The binding site on large ribosomal subunit protein uL10 poses a problem of mixed chemistry. Its helices display a long stretch of leucine, isoleucine, valine and methionine, with charged side chains and an exposed loop backbone alongside. A binder has to cover the nonpolar surface without stranding those polar groups away from water or a partner. The starting design is a three-helix minibinder of 74 residues.

Target sequence: MKEATLQKKVEQVNEVLEKFQNAGSTIFIDYLGLNVSEITELRKKLHAENCEMKVIKNNILKRAAELAGYEGLEDVFKGPSAVAISEGATNASKVIYDFAKHNDKLVVKAGVVEGKVIPLEDLKVIASLPDKNGMLSMLLSVLQAPIRNLACAIKAVSELEA

Starting binder sequence: SEREETKEIVDKFKNEFKELVSLYRSAGIDTSKIEEIFNKGVEEADKYFEKGQPYIYMFQFFKTLMEVLEELAQ

The predicted pose of the binder on its target:
């Protein structure tokens, strides 16, 4: 009886741990105060962006997070928790922060991107930035202009002074 | 690969930064502050590259570039 219950919890922890380790991002949210209609809408929006939303007991989440090596999440496991899990680095956070703009009962508790626990202020910035390929394109665009053009302008002024 | 592509872009920025520093020094401009910002930011970003975290690598590098540009604008 107790051994079978303990085995079930171990299996649940291992399932969640595997999802954490394979995810590009995991967002921990407090959904207290959302009605069934609002939760269903959030789940639909997440699903449309290839994310899953799961309500998981805090003792399972806490143990899986510990095994995954996530630090600083002690306060996350107080109160009801759901997780949004995605292979992408940005898509879950984009959906969640957009939903939270229009529903103040949804609270982001923590975020993990590529296995790193991200400060919430950085997570919000990431939610506004492109995905991986878009970041690459944006960095290439910056490379083509600002530093080189500024350096050329300063050299030209220096030569005129002489 | 995606990892190699990202590293090539960051390496190009490192070279552009070295050229900027060279030009500024030849004009008599003190570069010590922007070098400190860049070197610390790159050192932090390189840790994420070594851990196989390419999005956070690019994000940290992006933050570093914005800090350098802010310093240059002052």
């Amino acid at each position: 009886m107790k051994e079978a219950t303990l085995q079930k919890k171990v299996e649940q922890v291992n399932e969640v741990l595997e999802k954490f380790q394979n995810a590009g991002s995991t967002i921990f949210i407090d959904y207290l105060g959302l009605n069934v209609s609002e939760i269903t809408e959030l789940r639909k929006k997440l699903h449309a962006e290839n994310c899953e939303m799961k309500v998981i007991k805090n003792n399972i989440l806490k143990r899986a997070a510990e095994l995954a090596g996530y630090e600083g999440l002690e306060d996350v496991f107080k109160g009801p928790s759901a997780v949004a899990i995605s292979e992408g680095a940005t898509n879950a956070s984009k959906v969640i922060y957009d939903f939270a703009k229009h529903n103040d009962k949804l609270v982001v508790k923590a975020g993990v991107v590529e296995g790193k626990v991200i400060p919430l202020e950085d997570l919000k910035v990431i939610a506004s930035l492109p995905d991986k390929n878009g970041m690459l394109s944006m960095l290439l665009s910056v490379l083509q202009a600002p530093i080189r053009n500024l350096a050329c302008a300063i050299k030209a002024v220096s030569e005129l002074e002489a | 690969s995606e990892r190699e592509e990202t590293k090539e872009i960051v390496d190009k920025f490192k070279n552009e930064f070295k050229e900027l520093v060279s030009l500024y020094r030849s004009a008599g401009i003190d570069t010590s502050k922007i070098e400190e910002i860049f070197n610390k930011g790159v050192e932090e970003a390189d840790k994420y590259f070594e851990k196989g975290q390419p999005y956070i690598y690019m994000f940290q590098f992006f933050k570093t570039l914005m800090e350098v540009l802010e310093e240059l604008a002052q």

All structures and binding outcomes described here are computed predictions, not measurements. Each candidate is made from the current lead, initially the starting design, and compared with it. Residues cited with numbers up to 74 belong to the binder, and those with higher numbers to the target.

## Candidate 1: E16Q

E16Q is predicted to be a wash against this target. In helix 1, E16 rests against L143 and forms a salt bridge with R148. Glutamine keeps the L143 contact and trades the bridge for a hydrogen bond to the L143 backbone, which may offset the loss. The starting design remains the lead.

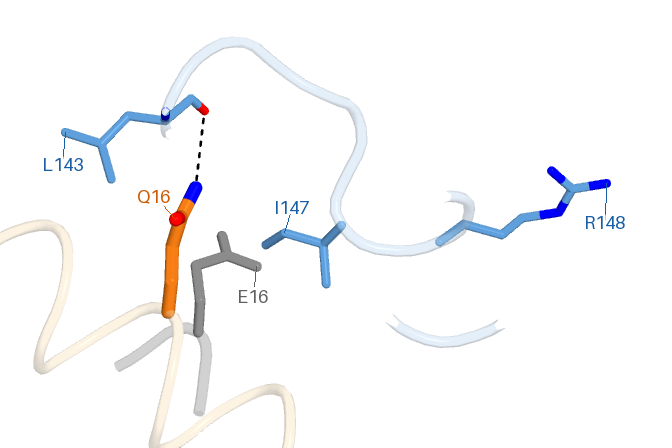
E16Q, with the old side chain in gray, the new one in orange, and target residues L143, I147 and R148 in blue. In every panel, a dashed line is a polar contact in that particular model; a bond that most other predictions lack is treated as absent in the text.

## Candidate 2: E16I, I29T, P54A, F59I

As a result of E16I, I29T, P54A and F59I, predicted affinity decreases. In the lead, E16 pairs with R148, loop residue I29 grazes I154, P54 meets E114 and K132, and F59 covers D122, V125, I126 and L129. The variant cannot be placed reliably on the target, so its contacts offer no explanation and no single substitution can be blamed. None is retained.

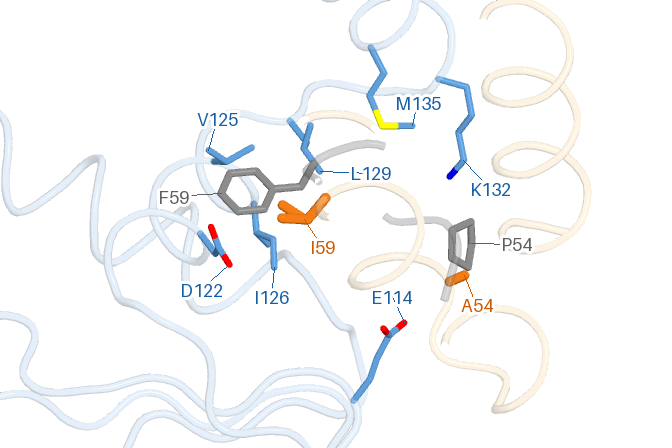
F59I and P54A, with target residues including E114, D122, V125, I126, L129 and K132.

## Candidate 3: L23F

Checked in silico, L23F looks like an even trade. L23, in helix 1, lies against A151 and K155, whereas phenylalanine finds no consistent partner. This suggests that those contacts contribute little in the current lead, which keeps its leucine.

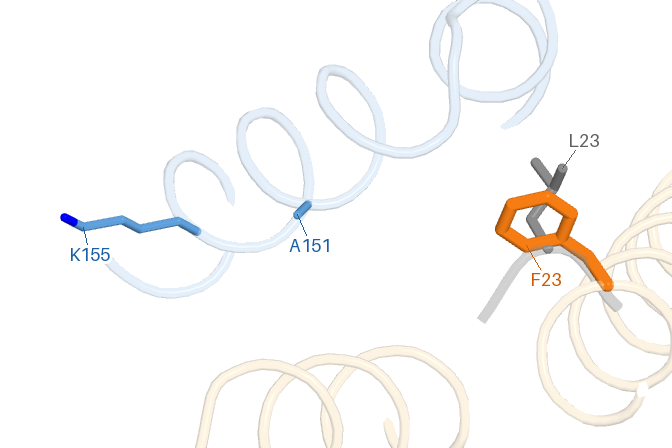
L23F beside target residues A151 and K155.

## Candidate 4: I56L

The predicted effect of I56L is favorable for binding. At this helix 3 position, both isomers touch V113 and make a backbone hydrogen bond to E114, but leucine contacts K116 in place of I118. Moving the branch point away from the backbone may suit both the helix and the shape of the target loop. A salt bridge also appears between E19 and R148. This candidate becomes the lead.

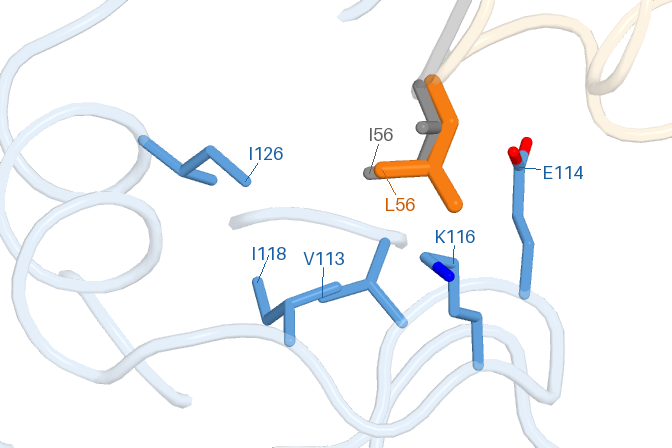
I56L among target residues V113, E114, K116, I118 and I126.

## Candidate 5: F13V

F13V is modelled as an improvement on this target. F13 in helix 1 contacts L143, while the smaller valine meets L139. Further along the helix, L20 gains P146 and L23 gains I147 and L150, although E16 and E19 lose their bridges to R148 and Y24 leaves A151. Removing the ring plausibly lets helix 1 settle differently along the nonpolar surface. F13V is carried forward.

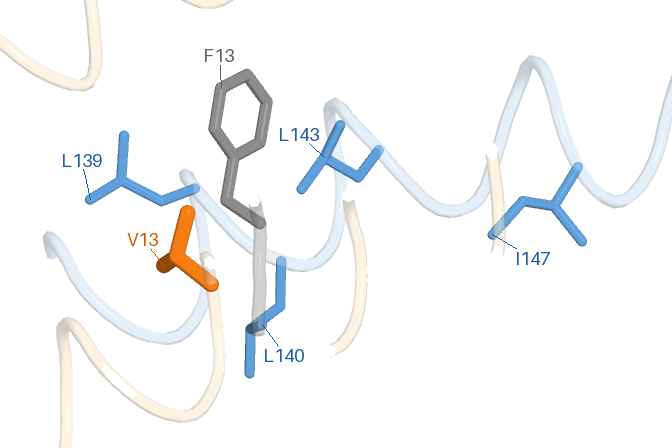
F13V with target residues L139, L140, L143 and I147.

## Candidate 6: E2V

With E2V, computed affinity holds. E2, at the start of helix 1, both touches K132 and pairs with its charge; valine keeps only the touch. E5 and T6 gain L136 and I9 gains L140, while L65 loses L139. The salt bridge may be worth little, or the added packing may compensate for it. The lead is unchanged.

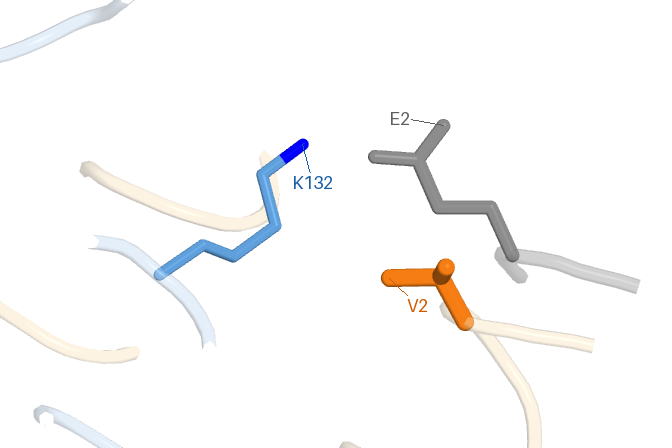
E2V next to target residue K132.

## Candidate 7: E16N

Evaluated computationally, E16N looks like a wash. In the current lead E16 touches L143 and no longer pairs with R148, so removing its charge presumably costs little. Asparagine retains L143 and hydrogen-bonds to the L140 backbone, amid mixed gains and losses elsewhere. It is not adopted.

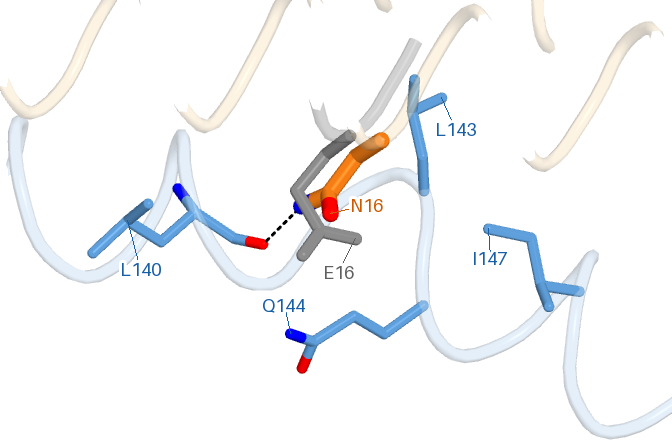
E16N with target residues L140, L143, Q144 and I147.

## Candidate 8: I29W, Q53Y, L56R, M66Y

The combined effect of I29W, Q53Y, L56R and M66Y is strongly unfavorable for predicted binding. In the lead, Q53 and L56 hydrogen-bond to E114, L56 lies against V113 and K116, M66 meets V142, and I29 brushes L150. No dependable model of the new complex emerges. Arginine near the positive K116 could be repulsive, and the added rings could crowd the interface, but these possibilities cannot be separated. The set is dropped.

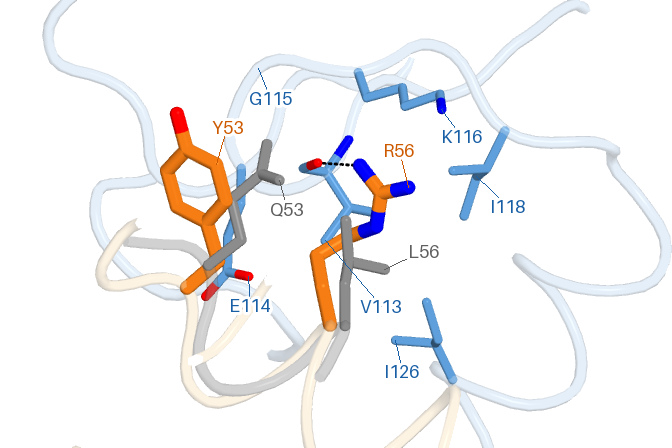
L56R and Q53Y, with target residues V113, E114, G115, K116, I118 and I126.

## Candidate 9: F17L, M58I, F59V, L65M

Together, F17L, M58I, F59V and L65M give a large predicted impairment. The clearest change is in helix 3, where F59 spans D122, V125, I126 and L129 but valine only skims L129 and M135. I58 adds L136, M65 loses L143, and position 17 stays marginal. An underfilled patch at position 59 is a reasonable explanation, although F59V is not tested alone. The lead stands.

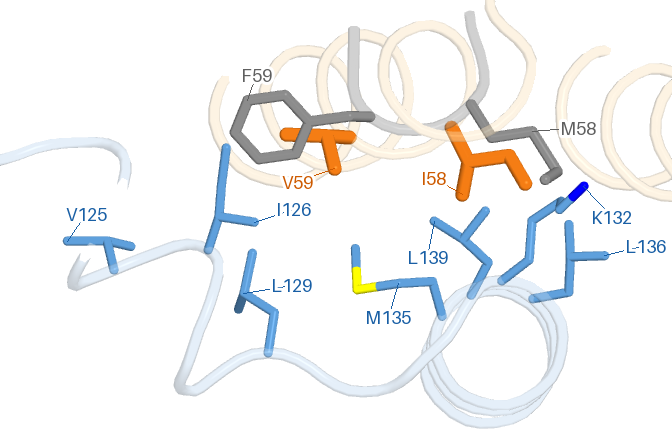
M58I and F59V, with target residues including V125, I126, L129, K132, M135 and L136.

## Candidate 10: L20F

As a result of L20F, modelled affinity falls. Leucine and phenylalanine both contact P146 and I147 from helix 1. Elsewhere, E5 gains a bridge to K132, but E16 leaves L143, and Y55 loses both D131 and its hydrogen bond to the P130 backbone. The larger ring may shift the binder enough to loosen distant contacts. L20 is kept.

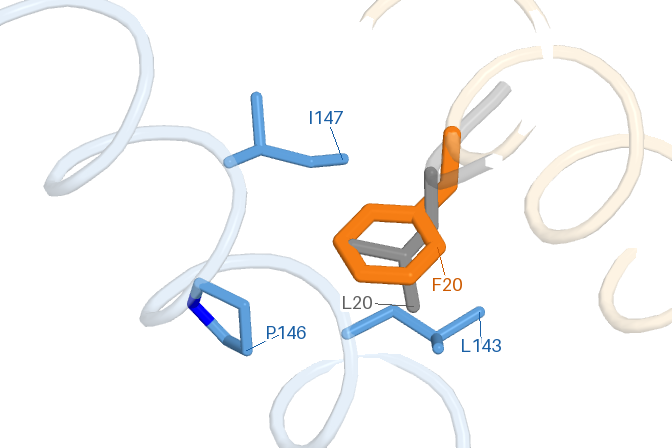
L20F against target residues L143, P146 and I147.

## Candidate 11: L72Y

In silico, L72Y looks like a downgrade. L72, near the end of helix 3, scarcely reaches P146. Tyrosine makes fuller contact, with L150, but L20 loses P146 and L65 loses V142. Accommodating the ring seems to disturb more useful packing than it adds, and the lead retains L72.

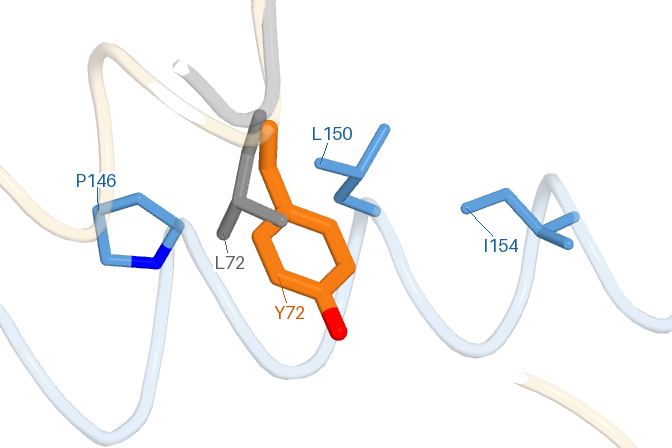
L72Y with target residues P146, L150 and I154.

## Candidate 12: L56H

The computed effect of L56H is highly unfavorable for binding. Leucine sits against V113 and K116 with its backbone bonded to E114; with histidine, the binder has no well-defined position on the target. A flat, polar ring is probably a poor match for valine and the hydrocarbon stem of lysine. L56 stays.

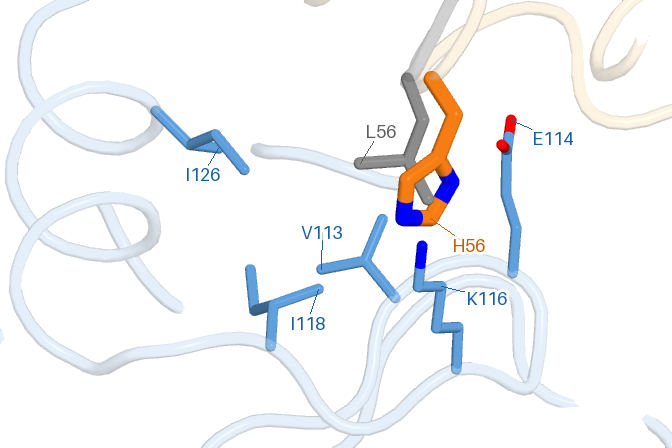
L56H among target residues V113, E114, K116, I118 and I126.

## Candidate 13: L69K

L69K is a predicted improvement against the target. L69 in helix 3 contacts V142 and P146, whereas lysine only brushes V142 and A145. Meanwhile L72 gains P146, F62 gains V142 and K12 gains L136. The lysine's own contacts do not explain the result, which may reflect better seating of other side chains. This candidate becomes the lead.

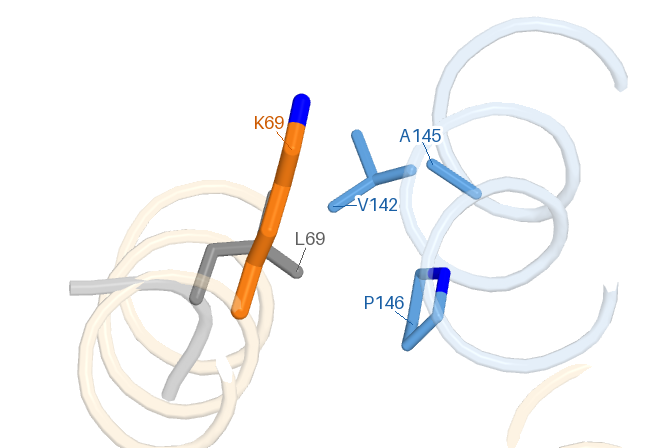
L69K near target residues V142, A145 and P146.

## Candidate 14: E2D

After E2D, expected affinity is about the same. The shorter aspartate preserves the salt bridge to K132 but no longer lies against that residue. Taken with E2V, this suggests that either the packing or the charge pair can be given up at little cost. The lead keeps E2.

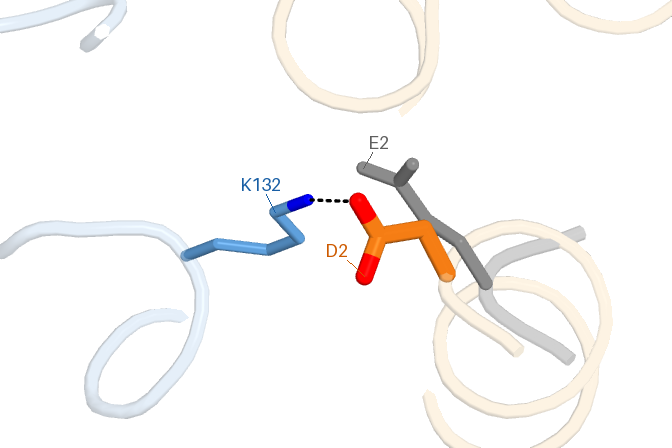
E2D next to target residue K132.

## Candidate 15: I9V, E16Q, P54L, F62Y

Modelled together, I9V, E16Q, P54L and F62Y look like an upgrade. V9 keeps L136 and adds L140, while Q16 gives up L143 and hydrogen-bonds to the L140 backbone. P54 merely rests on E114, but L54 forms a backbone hydrogen bond to it, plausibly through the amide hydrogen that proline lacks. Y62 retains L129 and M138 while losing V125, L139 and V142.

The new hydrogen bonds may outweigh the lost packing, but no substitution can be credited individually; E16Q alone is neutral in the starting design. All four are carried forward.

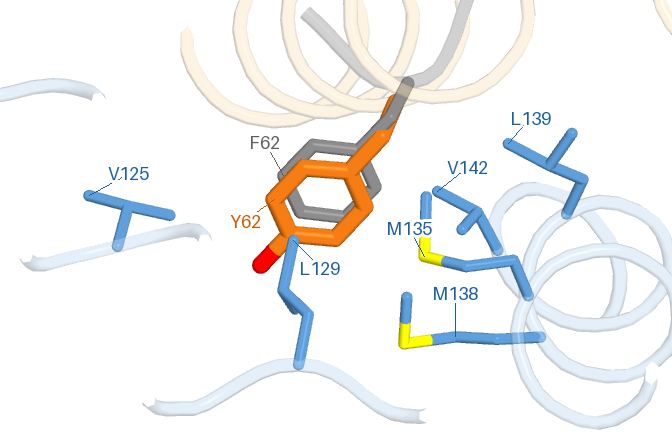
F62Y with target residues V125, L129, M135, M138, L139 and V142.

## Candidate 16: M66N

The predicted effect of M66N is neutral for binding. M66 in helix 3 only grazes V142, and asparagine makes no lasting contact, while K69 settles against V142. Position 66 appears peripheral in this lead, and the substitution is not adopted.

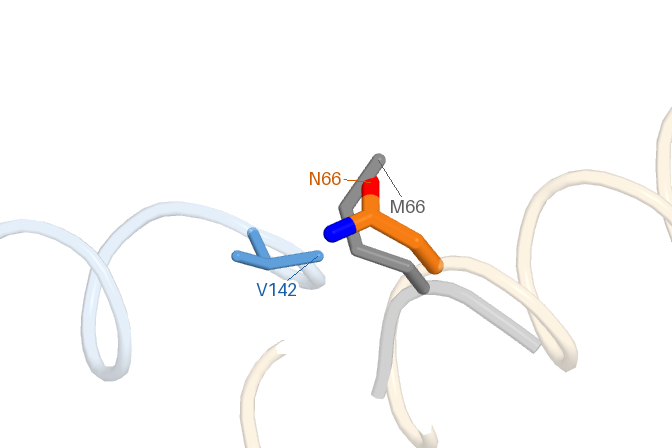
M66N near target residue V142.

## The resulting design

Candidate 15 is the best design overall and is predicted to bind far better than the start, with a confidently modelled interface. It carries I9V, F13V, E16Q, P54L, I56L, F62Y and L69K.

Final binder sequence: SEREETKEVVDKVKNQFKELVSLYRSAGIDTSKIEEIFNKGVEEADKYFEKGQLYLYMFQFYKTLMEVKEELAQ

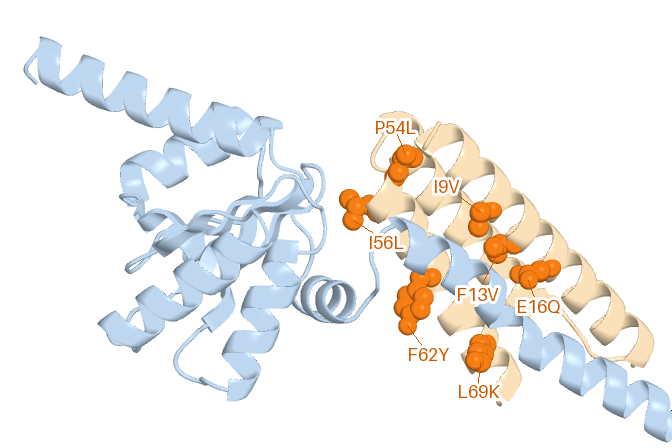
The whole final complex, with the target in pale blue, the binder in pale orange, and side chains that differ from the start as orange spheres.

## What the target asks of a binder

The predictions favor a binder that holds the target loop at E114 through backbone hydrogen bonds, here involving Q53, L54, Y55 and L56. Position 56 shows the clearest side-chain preference: leucine surpasses isoleucine, and histidine is far worse than leucine. Nearby, Y55, M58, F59, Y62 and L65 cover the largely nonpolar surface from V125 to L143, and K63 pairs with D122. An aromatic ring at position 59 seems worth keeping, although smaller residues are tested there only in combinations.

Along helix 1, the models favor modest aliphatic side chains facing the target from L136 to L150, as at V9, V13, L20 and L23. Valine at 13 and leucine at 20 each outperform phenylalanine. Toward the end of helix 3, lysine is preferred to leucine at 69, while positions 2, 16 and 66 tolerate the single substitutions tried.

The features to avoid, on these predictions, are a polar side chain at 56 and aromatic bulk at 13, 20 or 72, where a ring can touch the target yet cost contacts elsewhere.